# Nanobody interface with a RelE/StbE family toxin

This site on a RelE/StbE family addiction module toxin from Bacillota poses a mixed chemical problem. Hydrophobic side chains lie close to charged helix and loop residues, so a binder has to bury greasy surface without stranding charges away from water.

The target sequence: MCYRQGMEKPKFDFIRRKDGSSEFEDFLNSIPEKDAAKLLAVIKRSEEHGLLVAQRMEWVKKLDSDLYELRSKVGSNIQRAIYFQKVGNEYLITHGFTKKQQRTPRSEIEHARRMREEYEKGNNYE

The starting nanobody: EVQLVESGGGLVQAGGSLRLFCAASGFTVSDYDMSWLRQAPGKRREWVALISPSGRTNYADSVKDRFTISRDNAKNTVSLQMNSLKPEDTAIYFCARYTKDGILDLLDRRYYWGQGTQVTVSS

This is the structural model for those sequences.
């Protein structure tokens, strides 16, 4: 599956709570509007151009065997969103965070894994 | 223009039932997540129930098994059947539409909601 990531243009969505809200939306509301808009623009460009181009442009990066990150910055403000493959060309963003260190913190990777595990247990919104 | 109008609120004794209605105009209710929210005096607005475009329903733990959200696509309405009412259910109830699914709508991150309908449960 991950070795075919670029055969079709991706569709990004995000994990939702029972009430339809999401941790990713909370994150976008917590950062400056310019930073949120830039991250959404990177997601849009990744959907438009495909993941091979996105990887070449460093808009996305693989974190481990099954987790990836979307990457944006505005000046010194660095934003990340972790995602995984749902099915086919569909991908789910677990959450976003502001990067304060050179490496993605292990705690963010572990958080994304817990969110994926909860999603895959069938406690899904839709 | 999107409009939502809630009705059906009133005064009821504990253990009683009420049915709330939400009339929507300017959009098709079956295309969106539709929610009921409520706000008690001096408290923050809280989510109560949701019905998705596919018809899947979700409830806050405090109302689960007592409240039922439903949708009438022909009338473009959403309803909330409230049974076994308790004094803590006293609140203004709002019908709300969330933004559409998909990443492209995240820049327009607003609920649309009506003026609400008062529910008062006496002990």
């Amino acid at each position: 599956m991950c070795y075919r990531q670029g055969m079709e243009k991706p569709k990004f969505d995000f994990i939702r709570r029972k009430d339809g809200s999401s941790e990713f939306e909370d994150f976008l509301n917590s950062i400056p509007e310019k930073d949120a808009a830039k991250l959404l623009a990177v997601i849009k460009r990744s959907e438009e151009h495909g993941l091979l181009v996105a990887q070449r442009m460093e808009w996305v990066k693989k974190l481990d065997s099954d987790l990836y990150e979307l990457r944006s910055k505005v000046g010194s403000n660095i934003q990340r969103a972790i995602y995984f493959q749902k099915v086919g060309n569909e991908y789910l963003i677990t959450h976003g965070f502001t990067k304060k260190q050179q490496r993605t913190p292990r705690s963010e990777i572990e958080h994304a894994r817990r969110m994926r595990e909860e999603y895959e247990k069938g406690n899904n919104y839709e | 223009e999107v409009q939502l109008v809630e009705s059906g609120g009133g005064l009821v004794q504990a253990g009683g039932s009420l049915r709330l209605f939400c009339a929507a105009s300017g959009f098709t209710v079956s295309d969106y997540d539709m929610s009921w929210l409520r706000q008690a005096p001096g408290k923050r607005r809280e989510w109560v129930a949701l019905i998705s475009p596919s018809g899947r329903t979700n409830y806050a733990d405090s109302v689960k098994d007592r409240f039922t959200i439903s949708r009438d696509n022909a009338k473009n309405t959403v309803s909330l059947q409230m049974n076994s009412l308790k004094p803590e259910d006293t609140a203004i109830y709002f019908c709300a539409r969330y933004t559409k699914d998909g990443i492209l709508d995240l820049l327009d991150r607003r609920y649309y909601w009506g003026q609400g309908t008062q529910v008062t449960v006496s002990s």

All structures and binding outcomes here were computed, and none was measured. Numbering runs sequentially along each chain and follows no antibody scheme. Every replacement was made in the binder, on the best design so far, called the current lead.

## CDR residues along the polar edge

The first candidate combined S54D and Y98R. Ser54 in CDR2 had no stable target contact, while Tyr98 in CDR3 lay against target Glu25 and hydrogen-bonded to it. The pair made for a worse predicted binder. No reliable pose emerged, and this result alone could not separate the two replacements.

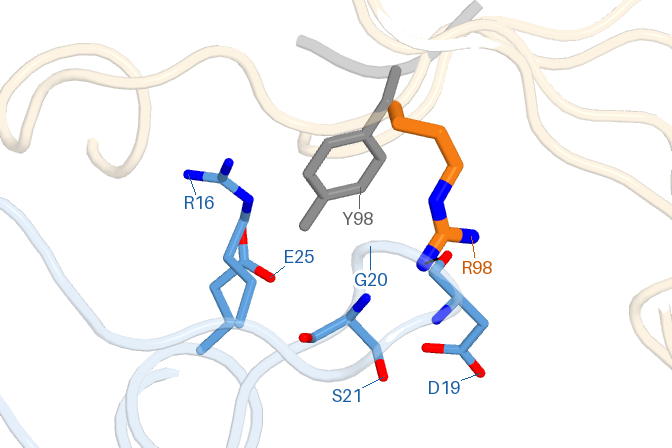
Y98R near target Asp19, Ser21 and Glu25, with the old side chain gray, the new one orange and target residues blue. Here and below, any dashes link polar atoms that lie close in one sampled model; only those that persist from model to model count as bonds in the text.

Y98R was next made alone in the starting design, again replacing the tyrosine that touched target Glu25. It boosted predicted affinity and became the current lead. Arg98 formed a salt bridge with Glu25 and rested on target Ser21, while binder Arg109 gained a salt bridge to target Glu33. Charge pairing probably helped, and the comparison implicated S54D in the previous loss.

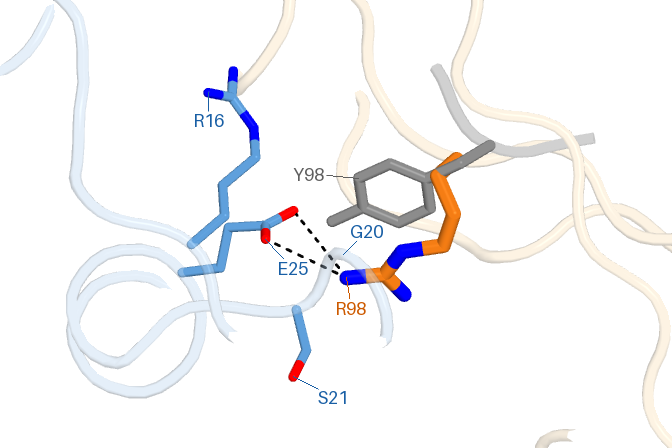
Y98R beside target Arg16, Gly20, Ser21 and Glu25.

D33A shortened a CDR1 aspartate that, in the current lead, only grazed target Arg16 and Gly20. The candidate was predicted to outperform the lead and was carried forward. Binder Ala33, Leu50 and Ser52 all settled against target Tyr125, and Ser52 hydrogen-bonded to target Glu126. Removing a poorly paired charge may have let the surfaces approach more easily.

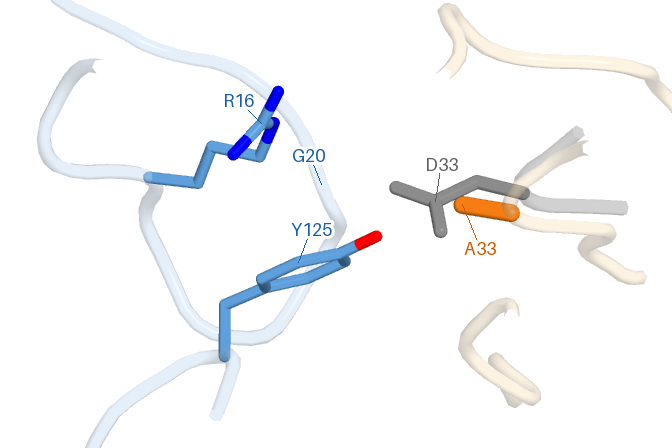
D33A with target Arg16, Gly20 and Tyr125.

## The hydrophobic patch and its surroundings

I103L and L106T changed CDR3 together. Ile103 had contacted target Phe12, Phe24, Leu40 and Ile43, and Leu106 had contacted target Phe14, Phe24, Glu25, Leu28 and Leu40. The prediction was a large regression from the current lead, with no dependable pose. Altered branching at 103, a smaller polar side chain at 106, or both could have spoiled the hydrophobic fit.

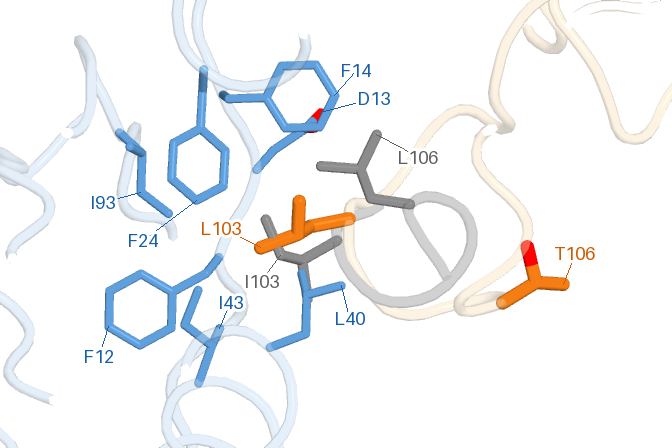
I103L and L106T among target Phe12, Phe14, Phe24, Leu40 and Ile43.

N58I was paired with R98V. Asn58 in CDR2 had touched target Lys18 and hydrogen-bonded to its backbone, while Arg98 had engaged target Ser21 and Glu25. With these replacements, the modelled interaction was severely undermined. The binder could not be placed with confidence. Neither new side chain could supply the former polar bonds, a plausible cause, although their separate costs remained unknown.

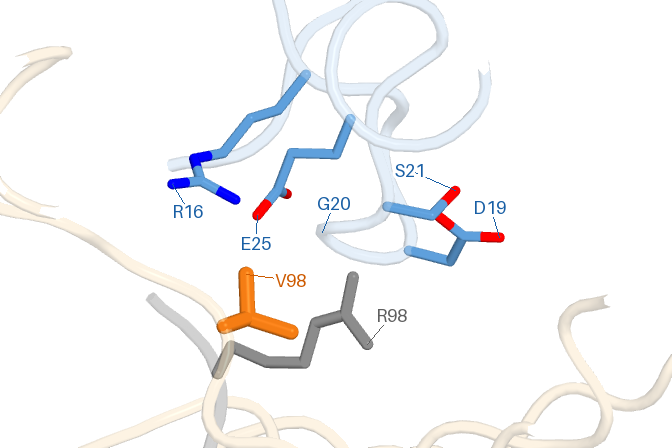
R98V near target Asp19, Ser21 and Glu25.

G102R and L106V replaced a glycine whose backbone hydrogen-bonded to target Asp13 and the leucine lying across target Phe14, Phe24 and their neighbours. Together they made for a worse binder in the prediction. Arg102 formed a salt bridge with target Glu47 but approached the like charge of target Lys11. Val106 kept most of the leucine's contacts but no longer reached Phe24, and binder Arg109 lost its bridge to target Glu33. Repulsion and lost contacts may have outweighed the new ion pair.

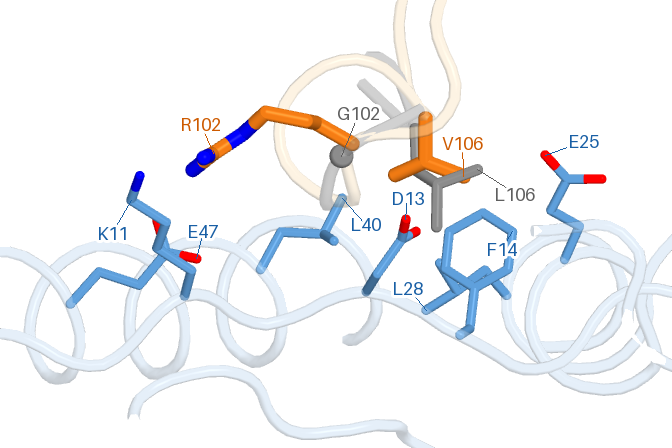
G102R and L106V with target Lys11, Asp13, Phe14, Leu40 and Glu47.

R56K came with R98Y, a return to tyrosine. Arg56 in CDR2 had touched target Glu126 and bonded to its backbone, and Arg98 had held the salt bridge to target Glu25. The pair raised predicted affinity, and both replacements were kept. Lys56 still touched Glu126 but bonded to the backbone of target Asn124. Tyr98 now lay against target Asp19 and Gly20, bonding to the Asp19 backbone. Binder Thr99 gained a hydrogen bond to Glu25, and binder Asn58 gained one to the backbone of target Tyr125. This rearranged network may have repaid the lost salt bridge, but neither replacement could be credited alone.

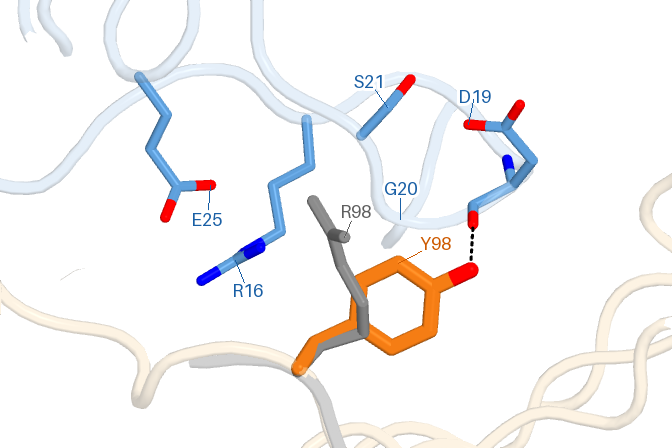
R98Y beside target Asp19, Gly20, Ser21 and Glu25.

I103L was then made alone, at a residue now contacting target Phe12, Phe24, Ile43 and Ile93. The candidate was predicted to fall far below the current lead. Leu103 touched only target Ile43 and Lys44, having lost the aromatic residues and Ile93. Because leucine and isoleucine are isomers, the patch appeared to select for shape as well as hydrophobicity.

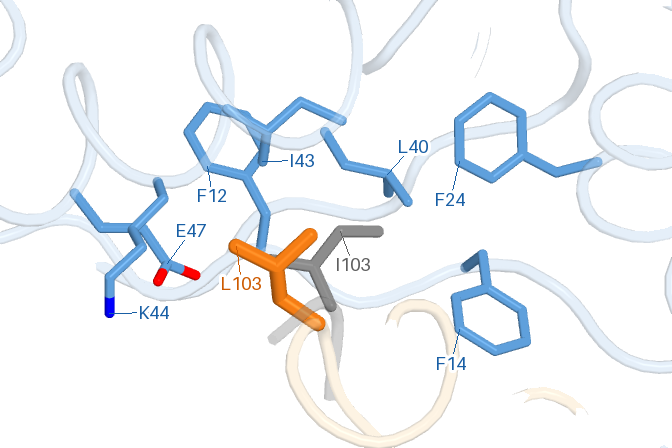
I103L among target Phe12, Phe24, Ile43 and Lys44.

I103W and L106P replaced the two CDR3 side chains that shared target Phe24 and covered the surrounding patch. The computed result was a steep regression, and no trustworthy pose was found. Tryptophan may have been too bulky, while proline, which restricts the backbone and lacks an amide hydrogen, may have distorted the loop.

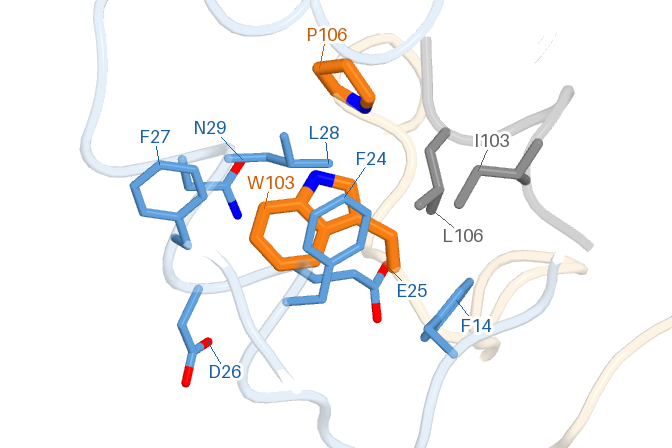
I103W and L106P, with the variant laid onto the earlier design's pose, near target Phe14, Phe24, Glu25 and Leu28.

## The target loop and adjoining acidic helix

L50R and L104H replaced two leucines. Leu50 in CDR2 had rested on target Asp19 and Tyr125, and Leu104 in CDR3 on target Lys44. The modelled interaction was reinforced, and this candidate became the current lead.

The pose shifted. Arg50 formed a salt bridge with target Asp19, hydrogen-bonded to target Ser21 and lay against target Arg17 despite their like charges. His104 had no lasting contact. Binder Ala33 moved from target Tyr125 to Gly20 and Ser21, framework Leu37 met target Asn29, and framework Trp47 left target Lys18 and Asp19. The new polar bonds offered a plausible explanation, but neither replacement was tested alone.

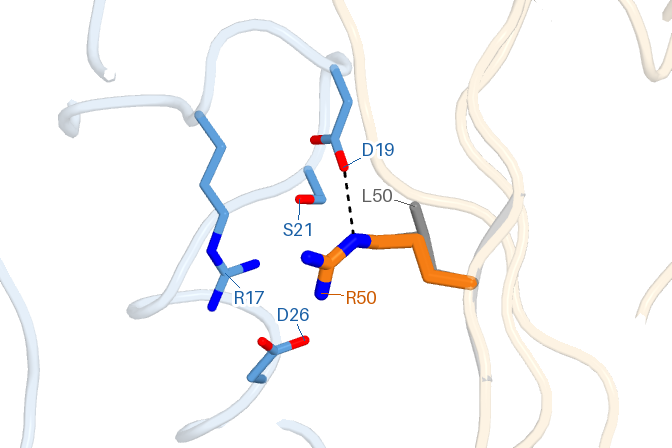
L50R, with the old binder laid onto the new pose, near target Arg17, Asp19, Ser21 and Asp26.

Y98E replaced a tyrosine that now lay across target Ser21, Glu25 and Asp26 and hydrogen-bonded to Asp26. It made for a far worse predicted binder, without a credible pose. Glutamate probably both sacrificed the ring's packing and placed a negative charge beside two target acids.

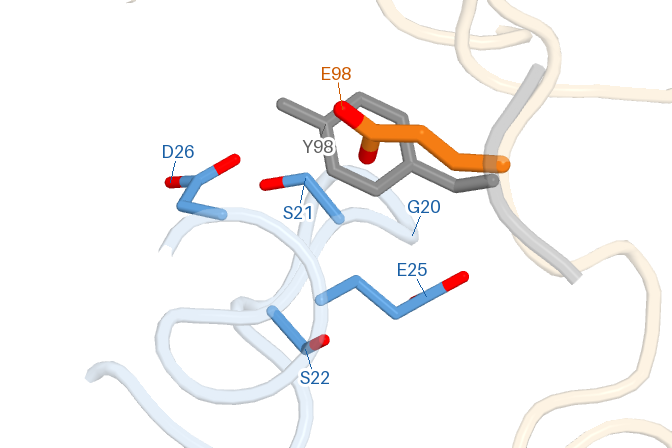
Y98E, with the variant laid onto the earlier design's pose, near target Ser21, Glu25 and Asp26.

A33Y put an aromatic ring where alanine had touched target Gly20 and Ser21. The replacement badly compromised predicted affinity. Tyr33 contacted target Asp19 and Gly20 and bonded to the Asp19 backbone, and binder Thr99 gained hydrogen bonds. However, binder Arg50, Ser52 and Leu106 lost their packing against target Arg17, Asp19 and Glu25, respectively. The larger side chain seemed to unseat other parts of the interface.

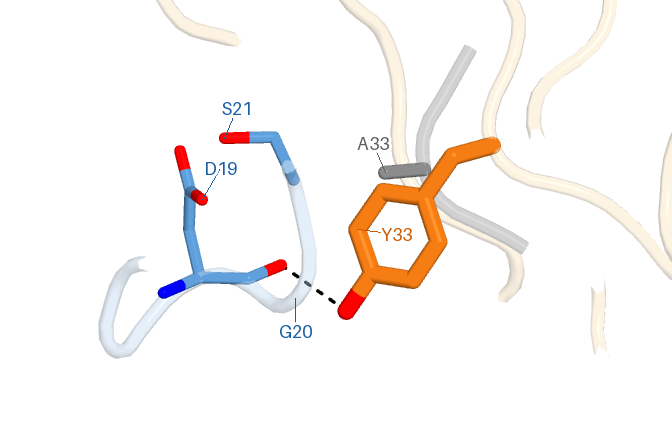
A33Y beside target Asp19, Gly20 and Ser21.

G102Y added a side chain where glycine had only brushed target Asp13, Phe14 and Arg16. The candidate was predicted to underperform the current lead by a wide margin. With no reliable pose, contacts could not explain the result. The loop may have needed glycine's small size or backbone freedom, which would also fit the earlier candidate carrying G102R.

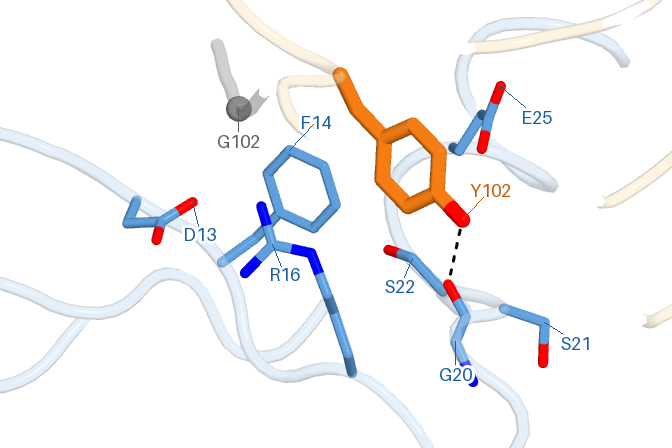
G102Y near target Asp13, Phe14 and Arg16.

Y98Q and T99D changed adjacent CDR3 residues. Tyr98 had covered target Ser21, Glu25 and Asp26, and the Thr99 backbone had hydrogen-bonded to target Arg16 and Glu25. The prediction showed a large step back from the current lead, and the binder's placement was uncertain. Loss of the ring, a new acid near Glu25, or both may have been responsible.

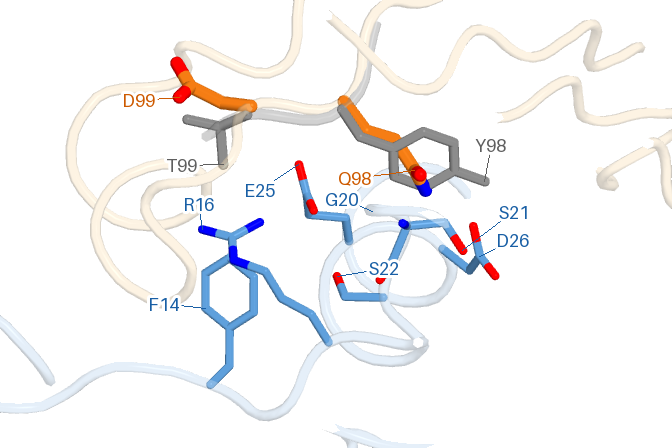
Y98Q and T99D, with the variant laid onto the earlier design's pose, near target Arg16, Ser21, Glu25 and Asp26.

A33R placed a long, basic side chain where alanine had met target Gly20 and Ser21. The predicted interaction was greatly weakened. Arg33 bonded to the backbones of target Asp19 and Gly20 but sat near the positive charge of target Arg16. Binder Arg50 lost its salt bridge to Asp19, its hydrogen bond to Ser21 and its packing against target Arg17. As with tyrosine, added bulk apparently cost more than the new bonds returned.

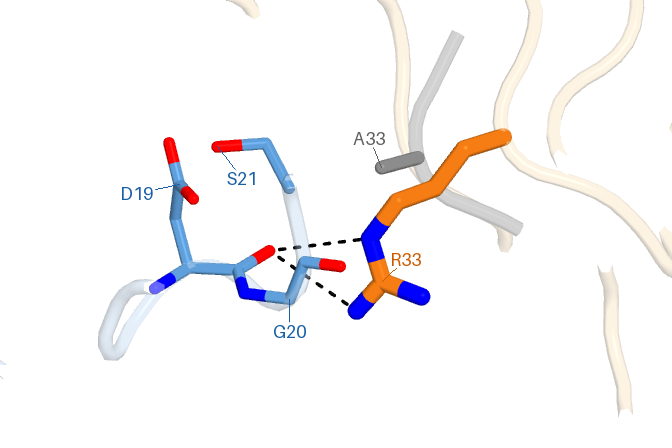
A33R beside target Asp19, Gly20 and Ser21.

## The interface as a whole

The best design overall was the candidate that introduced L50R and L104H. It also carried D33A and R56K, with position 98 back at its original tyrosine. It was predicted to bind far better than the start, with a confidently modelled interface.

Its sequence: EVQLVESGGGLVQAGGSLRLFCAASGFTVSDYAMSWLRQAPGKRREWVARISPSGKTNYADSVKDRFTISRDNAKNTVSLQMNSLKPEDTAIYFCARYTKDGIHDLLDRRYYWGQGTQVTVSS

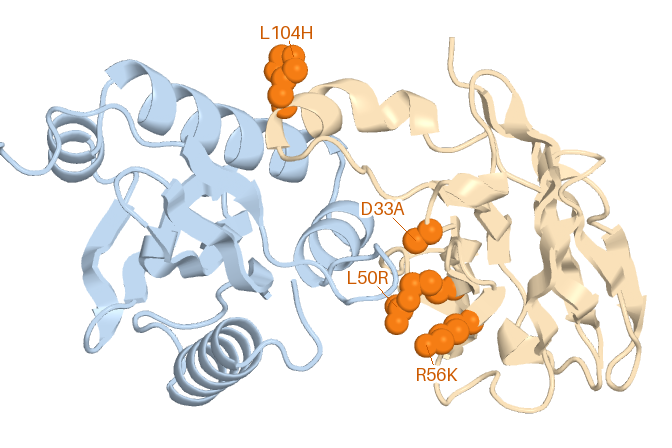
The whole final complex, with the target pale blue, the binder pale orange and side chains that differ from the start as orange spheres.

The predictions favored an aliphatic CDR3 anchor, with Ile103 and Leu106 covering target Phe14, Phe24, Leu40 and Ile43, and Leu107 alongside. The evidence was clearest at 103, where even leucine was much poorer than isoleucine. Leu106 was only ever changed together with another residue.

Along the polar edge, they favored a small, neutral Ala33 against target Gly20 and Ser21, in a design where Arg50 paired with target Asp19. Binder position 98 suited tyrosine or, in an earlier setting, arginine, both able to donate hydrogen bonds to the target's acids. Framework Arg44 and Arg45 added bonds around target Asn29 to Ile31, and binder Arg110 paired with target Glu33, though none of these was varied. Binder Lys56 and His104 made no steady contacts in the final model, so their value remained unclear.

The predictions argued against bulk at binder positions 33 and 102, a reshaped hydrophobic anchor, and acidic side chains at 98, at 54 alongside Arg98, and possibly at 99. They favored new polar bonds chiefly where the close fit of the anchor was preserved.